Reading side-chain changes in a minibinder against a bacterial ASCH domain protein

The binder covers a surface made mostly of loops and strands on a bacterial ASCH domain-containing protein. One stretch of this surface sets a tryptophan among positively charged side chains, and a neighbouring loop presents a leucine, a glycine and an isoleucine.

Target sequence: MWKAISLKQPWADLVCEGKKTVETRKWKTNYRGNLIICSSKKPNIYPNGYALCMVELYDIKPMKMIDEKDACIKLYPGAYSWFLRNLRKIDPPIPIKESLGIFELEIPILLG

Starting binder, 63 residues: NNLTEAERRQRLLDQIVELMNELGAAGFSVQEAIERIREALEAAYGVSDEEFYSIMEDVDDRH

Structure prediction before any mutation:
């Protein structure tokens, strides 16, 4: 059982390429640990609807302007920065059914 | 005086975000929080599942 979050493309690819090391949400959680990064089905931009990589969520703080580069998005009201590290790709990508928020996946993960 | 559809939707979105943060601080998982909020909004305001999950797409704010 793995915890996962879903991101719209192209942001999911940016995380899994190591270019986006900060995710942003208007909500926060006390969870810290491994997160599978999945691509949302919408928009219809391949790869969509897949588990693409795993990261470690290690901190969440109110977003600041300095986070914009690593988040690949401009600061917006109420944003929290979710700090990610320890990127591991899932190769090949695994098809999944996404859910809202932080959800759980039962998939075999063989990290290469 | 009457809220537009867009203003009502925004108020519900803000409430959901606030409740997610409160329930998270209280130790609920994200999925537990979402379900409790759905039930509470249905009970208090008659929010349908269709409307609730439509708003949740914006709350999730996946980027």

The binder's first helix lies along target K26 to N30. Its second and third helices meet target W27 and the loop from L100 to I102, with the third also reaching R25, and its tail extends toward target L7 and W11. Nothing here is measured in a lab: the structures are predicted, and each outcome is judged by the model's score for the interface. Every design is made from the running best and compared with it.

The first design makes the change G24S in helix 1, where the glycine backbone forms a hydrogen bond with target N30. It is superior by the score and becomes the running best. Serine keeps that bond and adds another to the backbone of target K28, so the gain likely comes from a small polar group finding a nearby partner.

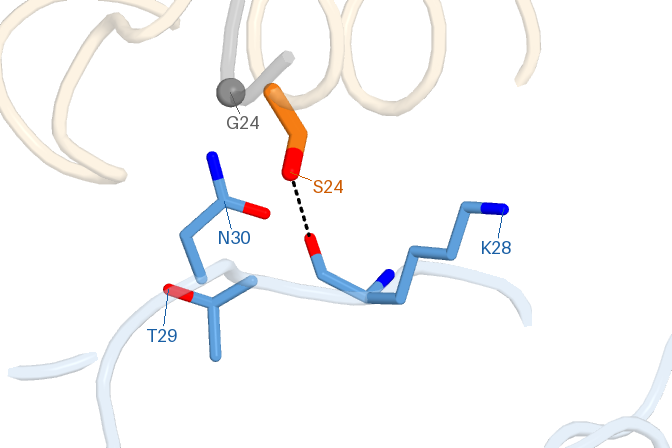
G24S beside target K28, T29 and N30, with the old side chain in gray, the new one in orange and target residues in blue. In every panel, a dashed line is a polar contact in that particular model; the description keeps to bonds found in a majority of the models.

Next door, A25D replaces an alanine that has no steady contact with the target. By the score this design is far superior, and the change is carried forward. The aspartate forms a salt bridge with target K28, and binder N21 and S24 now pack against the same lysine. A negative charge plausibly holds this flexible, positive side chain where its neighbours can use it too.

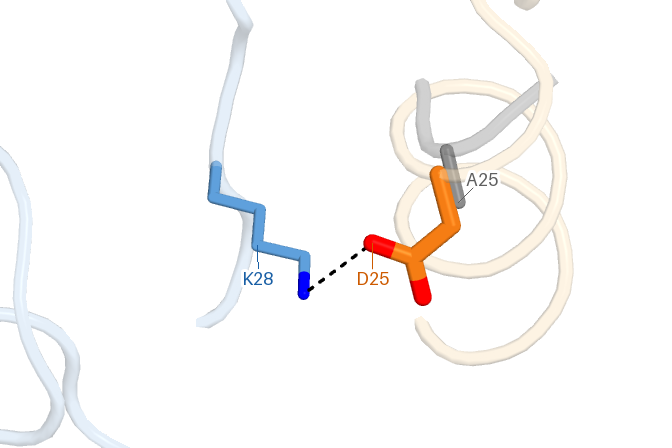
A25D with target K28.

S24L returns to the binder serine, which now rests against target K28 and bonds through its backbone to N30. The result is far inferior, and serine stays. Leucine reaches target W27, but the salt bridge to K28 disappears, as does the packing of binder N21 on target K28 and of binder V30 on target I102. The larger side chain seems to unsettle the surrounding fit.

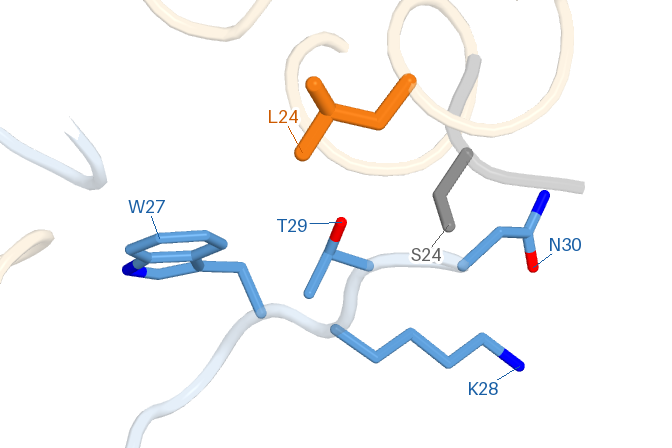
S24L with target W27, K28, T29 and N30.

At the end of the tail, H63Q changes a histidine that touches target W11 and I73 and makes a backbone hydrogen bond to K20. The score is about level, so the running best stands. Glutamine retains only the W11 contact, which suggests that the histidine's other contacts contribute little.

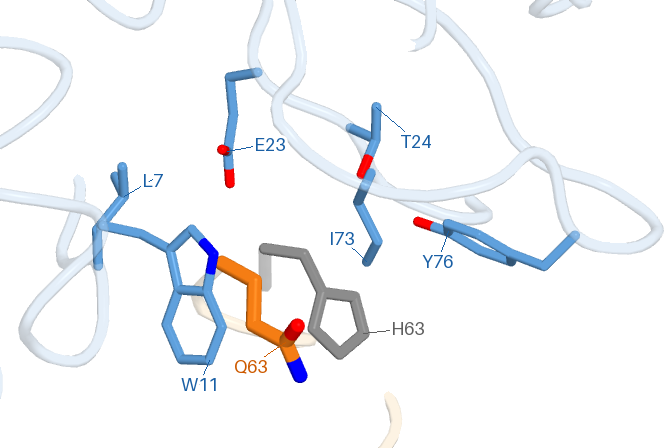
H63Q among target L7, W11, E23, T24, I73 and Y76.

L13Y alters a helix 1 leucine with no consistent partner on the target. This design is comparable by the score and is not kept. The tyrosine lies against target K26, but that added contact alone brings no evident benefit.

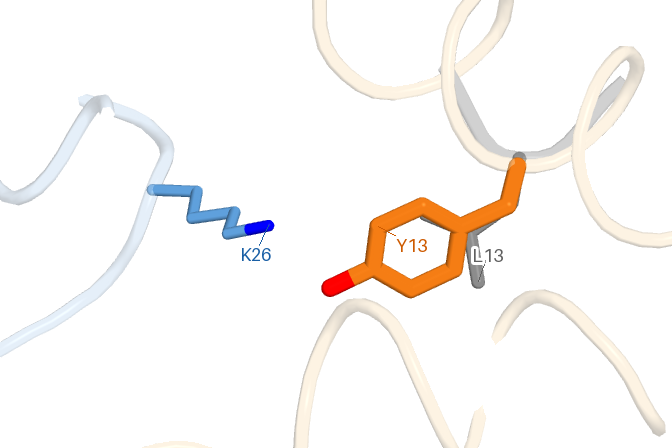
L13Y with target K26.

In helix 2, V30T replaces a valine nestled against target W27, G101 and I102. The design scores as inferior and is dropped. Threonine still touches W27 and gains a hydrogen bond to target T29, but loses G101 and I102. Since the two side chains are nearly the same shape, the likely cause is a hydroxyl where this patch prefers a methyl group.

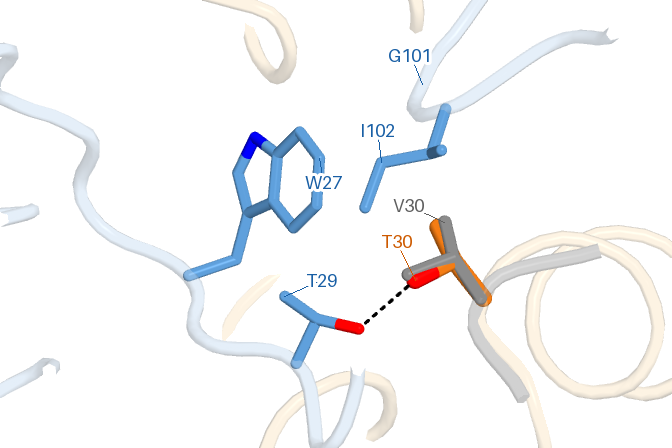
V30T with target W27, T29, G101 and I102.

D61S changes a tail aspartate that only grazes target K8 and R25. The score hardly moves, and aspartate remains. Serine is just as loosely engaged, while the backbone of binder H63 picks up a hydrogen bond to target E23. A negative charge merely near positive residues appears to be worth little here.

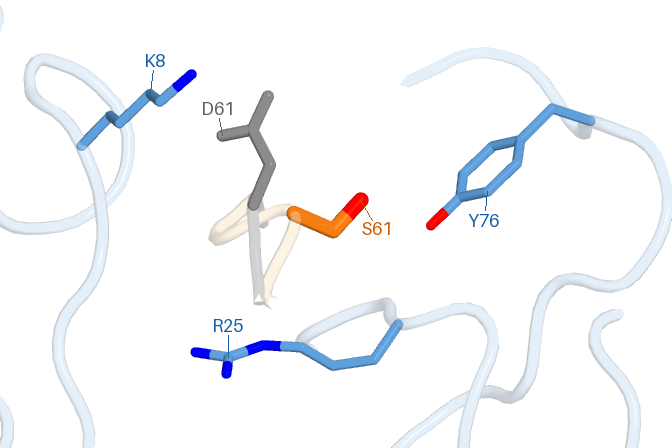
D61S near target K8, R25 and Y76.

In helix 3, E57M replaces a glutamate in marginal contact with target L100. The design roughly ties with the running best and is set aside. Methionine does pack against L100, and binder H63 again bonds to target E23. Pairing two nonpolar side chains is chemically reasonable, and the contacts do not explain why it earns nothing.

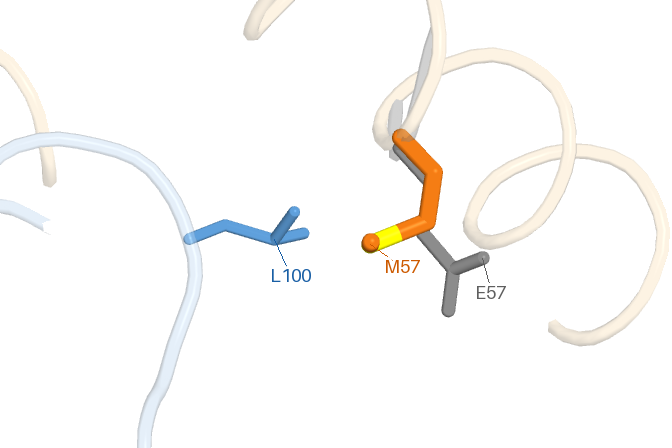
E57M with target L100.

N21W changes a helix 1 asparagine that hydrogen bonds to the backbone of target K26 and K28 and lies against W27 and K28. It proves far inferior by the score, so asparagine is retained. Tryptophan touches target K28, T29 and N30, but both of the asparagine's bonds are gone. Binder D25 also loses its salt bridge, and binder S24 and V59 rearrange their hydrogen bonds. A bulky ring probably cannot stand in for a compact amide matched to the target's backbone.

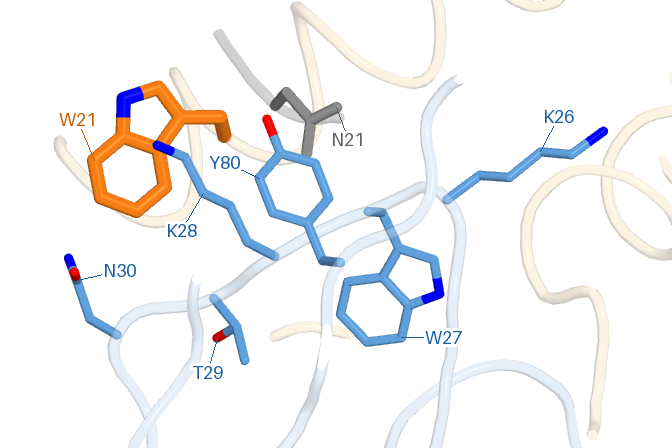
N21W with target K26 through N30 and Y80.

D60P comes at the end of helix 3, where the aspartate forms a salt bridge with target R25, touches L100 and hydrogen bonds to the backbone of G101. The score rates this design far inferior, and it is discarded. Proline makes none of those contacts and only brushes target Y76, while binder V59 loses its backbone bond to target W27. Both the missing charge and proline's tendency to distort a helix may contribute.

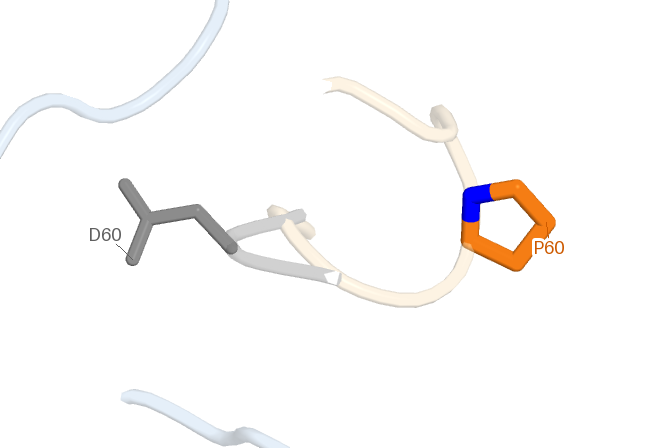
D60P, with the old binder laid onto the new pose and no target residue near enough to draw.

I34S changes a helix 2 isoleucine that, in the running best, has only a glancing contact with target G101. The outcome is far inferior, and isoleucine stays. The model cannot place this binder with confidence, so there are no new contacts to interpret. One possibility is that isoleucine supports the packing of the binder's own helices, a job for which serine is too small and polar.

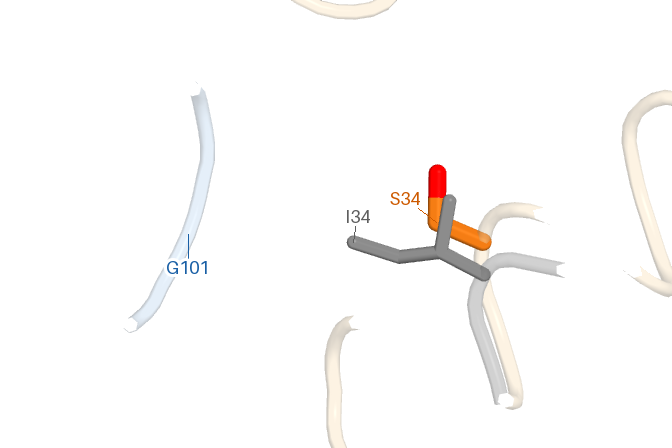
I34S with target G101.

Back in the tail, R62A shortens an arginine that rests on target S6 and L7. Neither superior nor inferior by the score, the design is not carried forward. Alanine still touches L7, and binder H63 trades its contact with target W11 for backbone bonding to target T24. The tail seems able to settle in several similarly acceptable ways.

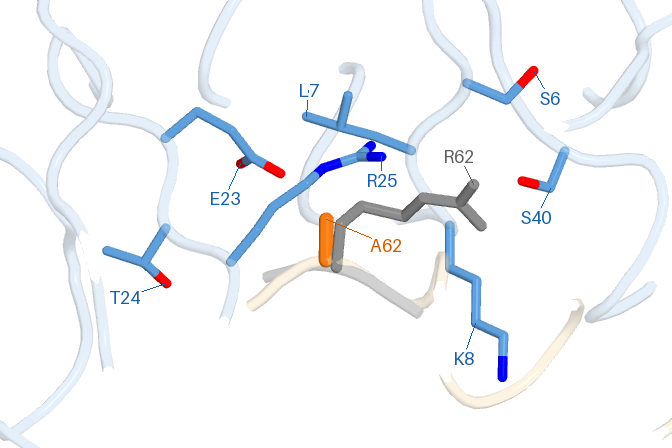
R62A with nearby target residues, including S6, L7 and T24.

M56L replaces a helix 3 methionine that packs against target L100. This one is inferior to the running best, which keeps its methionine. Leucine also contacts L100, but around it binder Y53 loses that contact and binder E57 gains it. The flexible, unbranched methionine may follow the target's surface better than a branched side chain can.

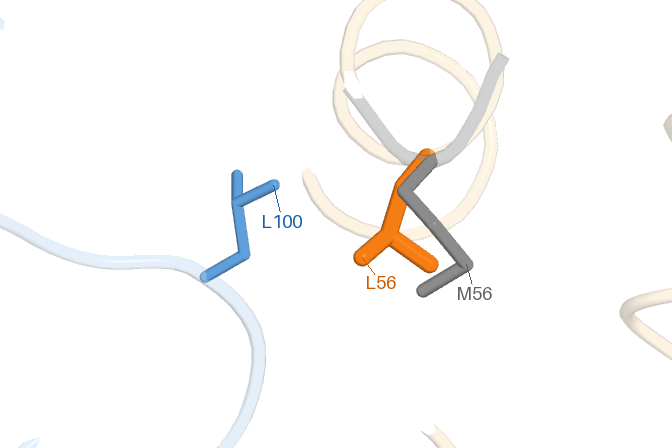
M56L with target L100.

The next design combines M20W/M56V/D61Q. Binder M20, in helix 1, lies against target W27, binder M56 against target L100, and binder D61 just within reach of target K8 and R25. Together the changes are far inferior by the score, and none is kept. Tryptophan and valine retain the methionines' partners, while glutamine packs against target S6, L7 and K8 and hydrogen bonds to S40 and the K8 backbone. A richer set of contacts thus need not mean a better design. Given M56L, the branched valine is a reasonable suspect, but crowding by tryptophan is also possible, and no single change can be blamed.

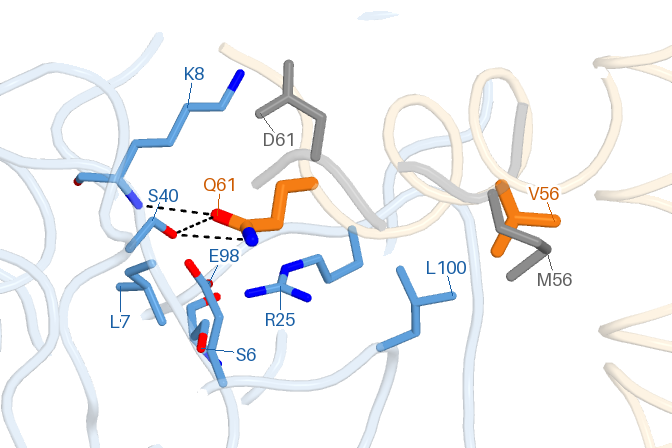
D61Q and M56V with target residues including S6, L7, K8, S40 and L100.

Another combination is L13Y/V59I/R62V. Binder L13 has no steady target contact, V59 in helix 3 bonds through its backbone to target W27, and binder R62 touches target S6 and L7. The design is superior by the score, and all three changes enter the running best. Tyrosine lies against target K26, isoleucine only skims W27, and the new valine packs against target Y76 while its backbone bonds to R25. L13Y alone makes no clear difference, so the gain may come from a reseated tail or from the changes acting together.

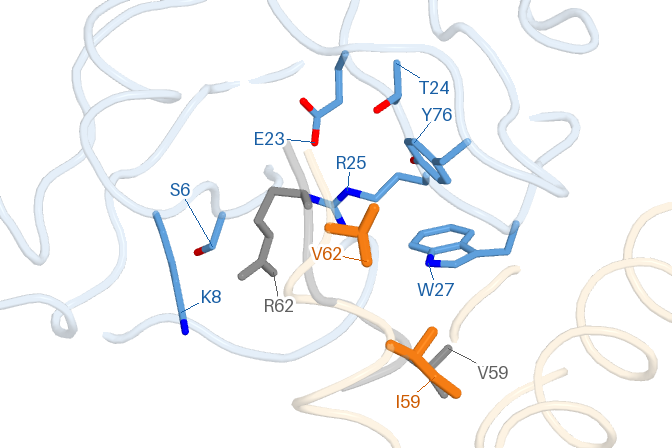
R62V and V59I with target residues including R25, W27 and Y76.

D60H revisits the binder aspartate, which still pairs with target R25, touches L100 and bonds to the G101 backbone. By the score the design is far inferior, leaving the running best as it is. Histidine keeps only the L100 contact. Because it lacks proline's backbone constraints yet also fares badly, the loss of the carboxylate is the likeliest shared cause.

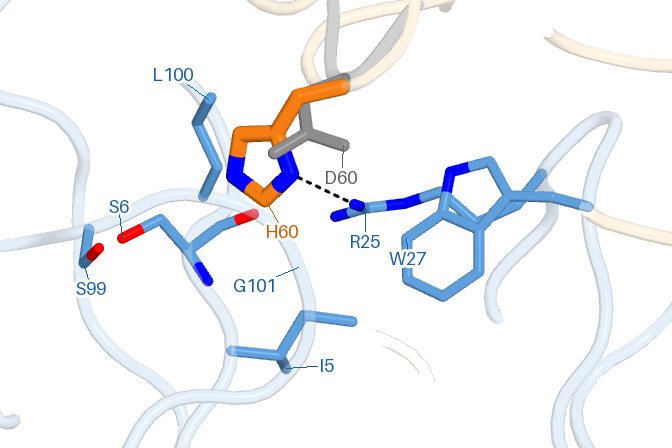
D60H with target residues including R25, W27, L100 and G101.

Y53A removes a helix 3 aromatic ring that rests on target L100. The design comes out superior and becomes the running best. Alanine scarcely reaches L100, but binder I34 now packs there. Binder Y13 gains a hydrogen bond to target K26 and binder V30 touches target T29, while binder D60 loses its bond to target G101. Removing the ring may let the helices settle more comfortably against the target.

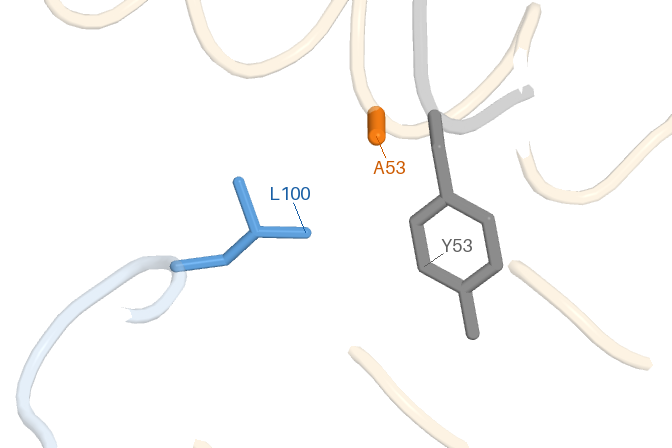
Y53A with target L100.

The best design overall carries L13Y/G24S/A25D/Y53A/V59I/R62V. It is far superior to the start by the score, and its interface is predicted with confidence.

Final sequence: NNLTEAERRQRLYDQIVELMNELSDAGFSVQEAIERIREALEAAYGVSDEEFASIMEDIDDVH

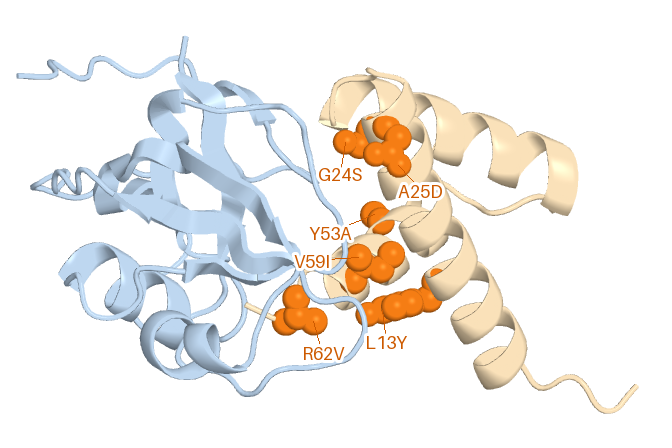
The final complex, with the target in pale blue, the binder in pale orange and side chains that differ from the start as orange spheres.

For this target, the predictions favor acidic side chains placed to pair directly with its positive ones: binder D25 with target K28, and binder D60 with target R25. Along the target backbone from K26 to N30, they favor compact polar residues, asparagine at binder position 21 and serine at 24. Around target W27 and L100 to I102, they favor nonpolar side chains that fit, namely binder V30, I34 and M56, with a small residue at 53. Binder M20 and Q31 also contact this patch, though neither is tested alone.

The binder's tail, from 61 to 63, is more tolerant, and Y13, I59 and V62 are favored as a set. The predictions argue against bulk at binder positions 21 and 24, polar replacements at 30 and 34, branching at 56, and giving up the aspartate at 60.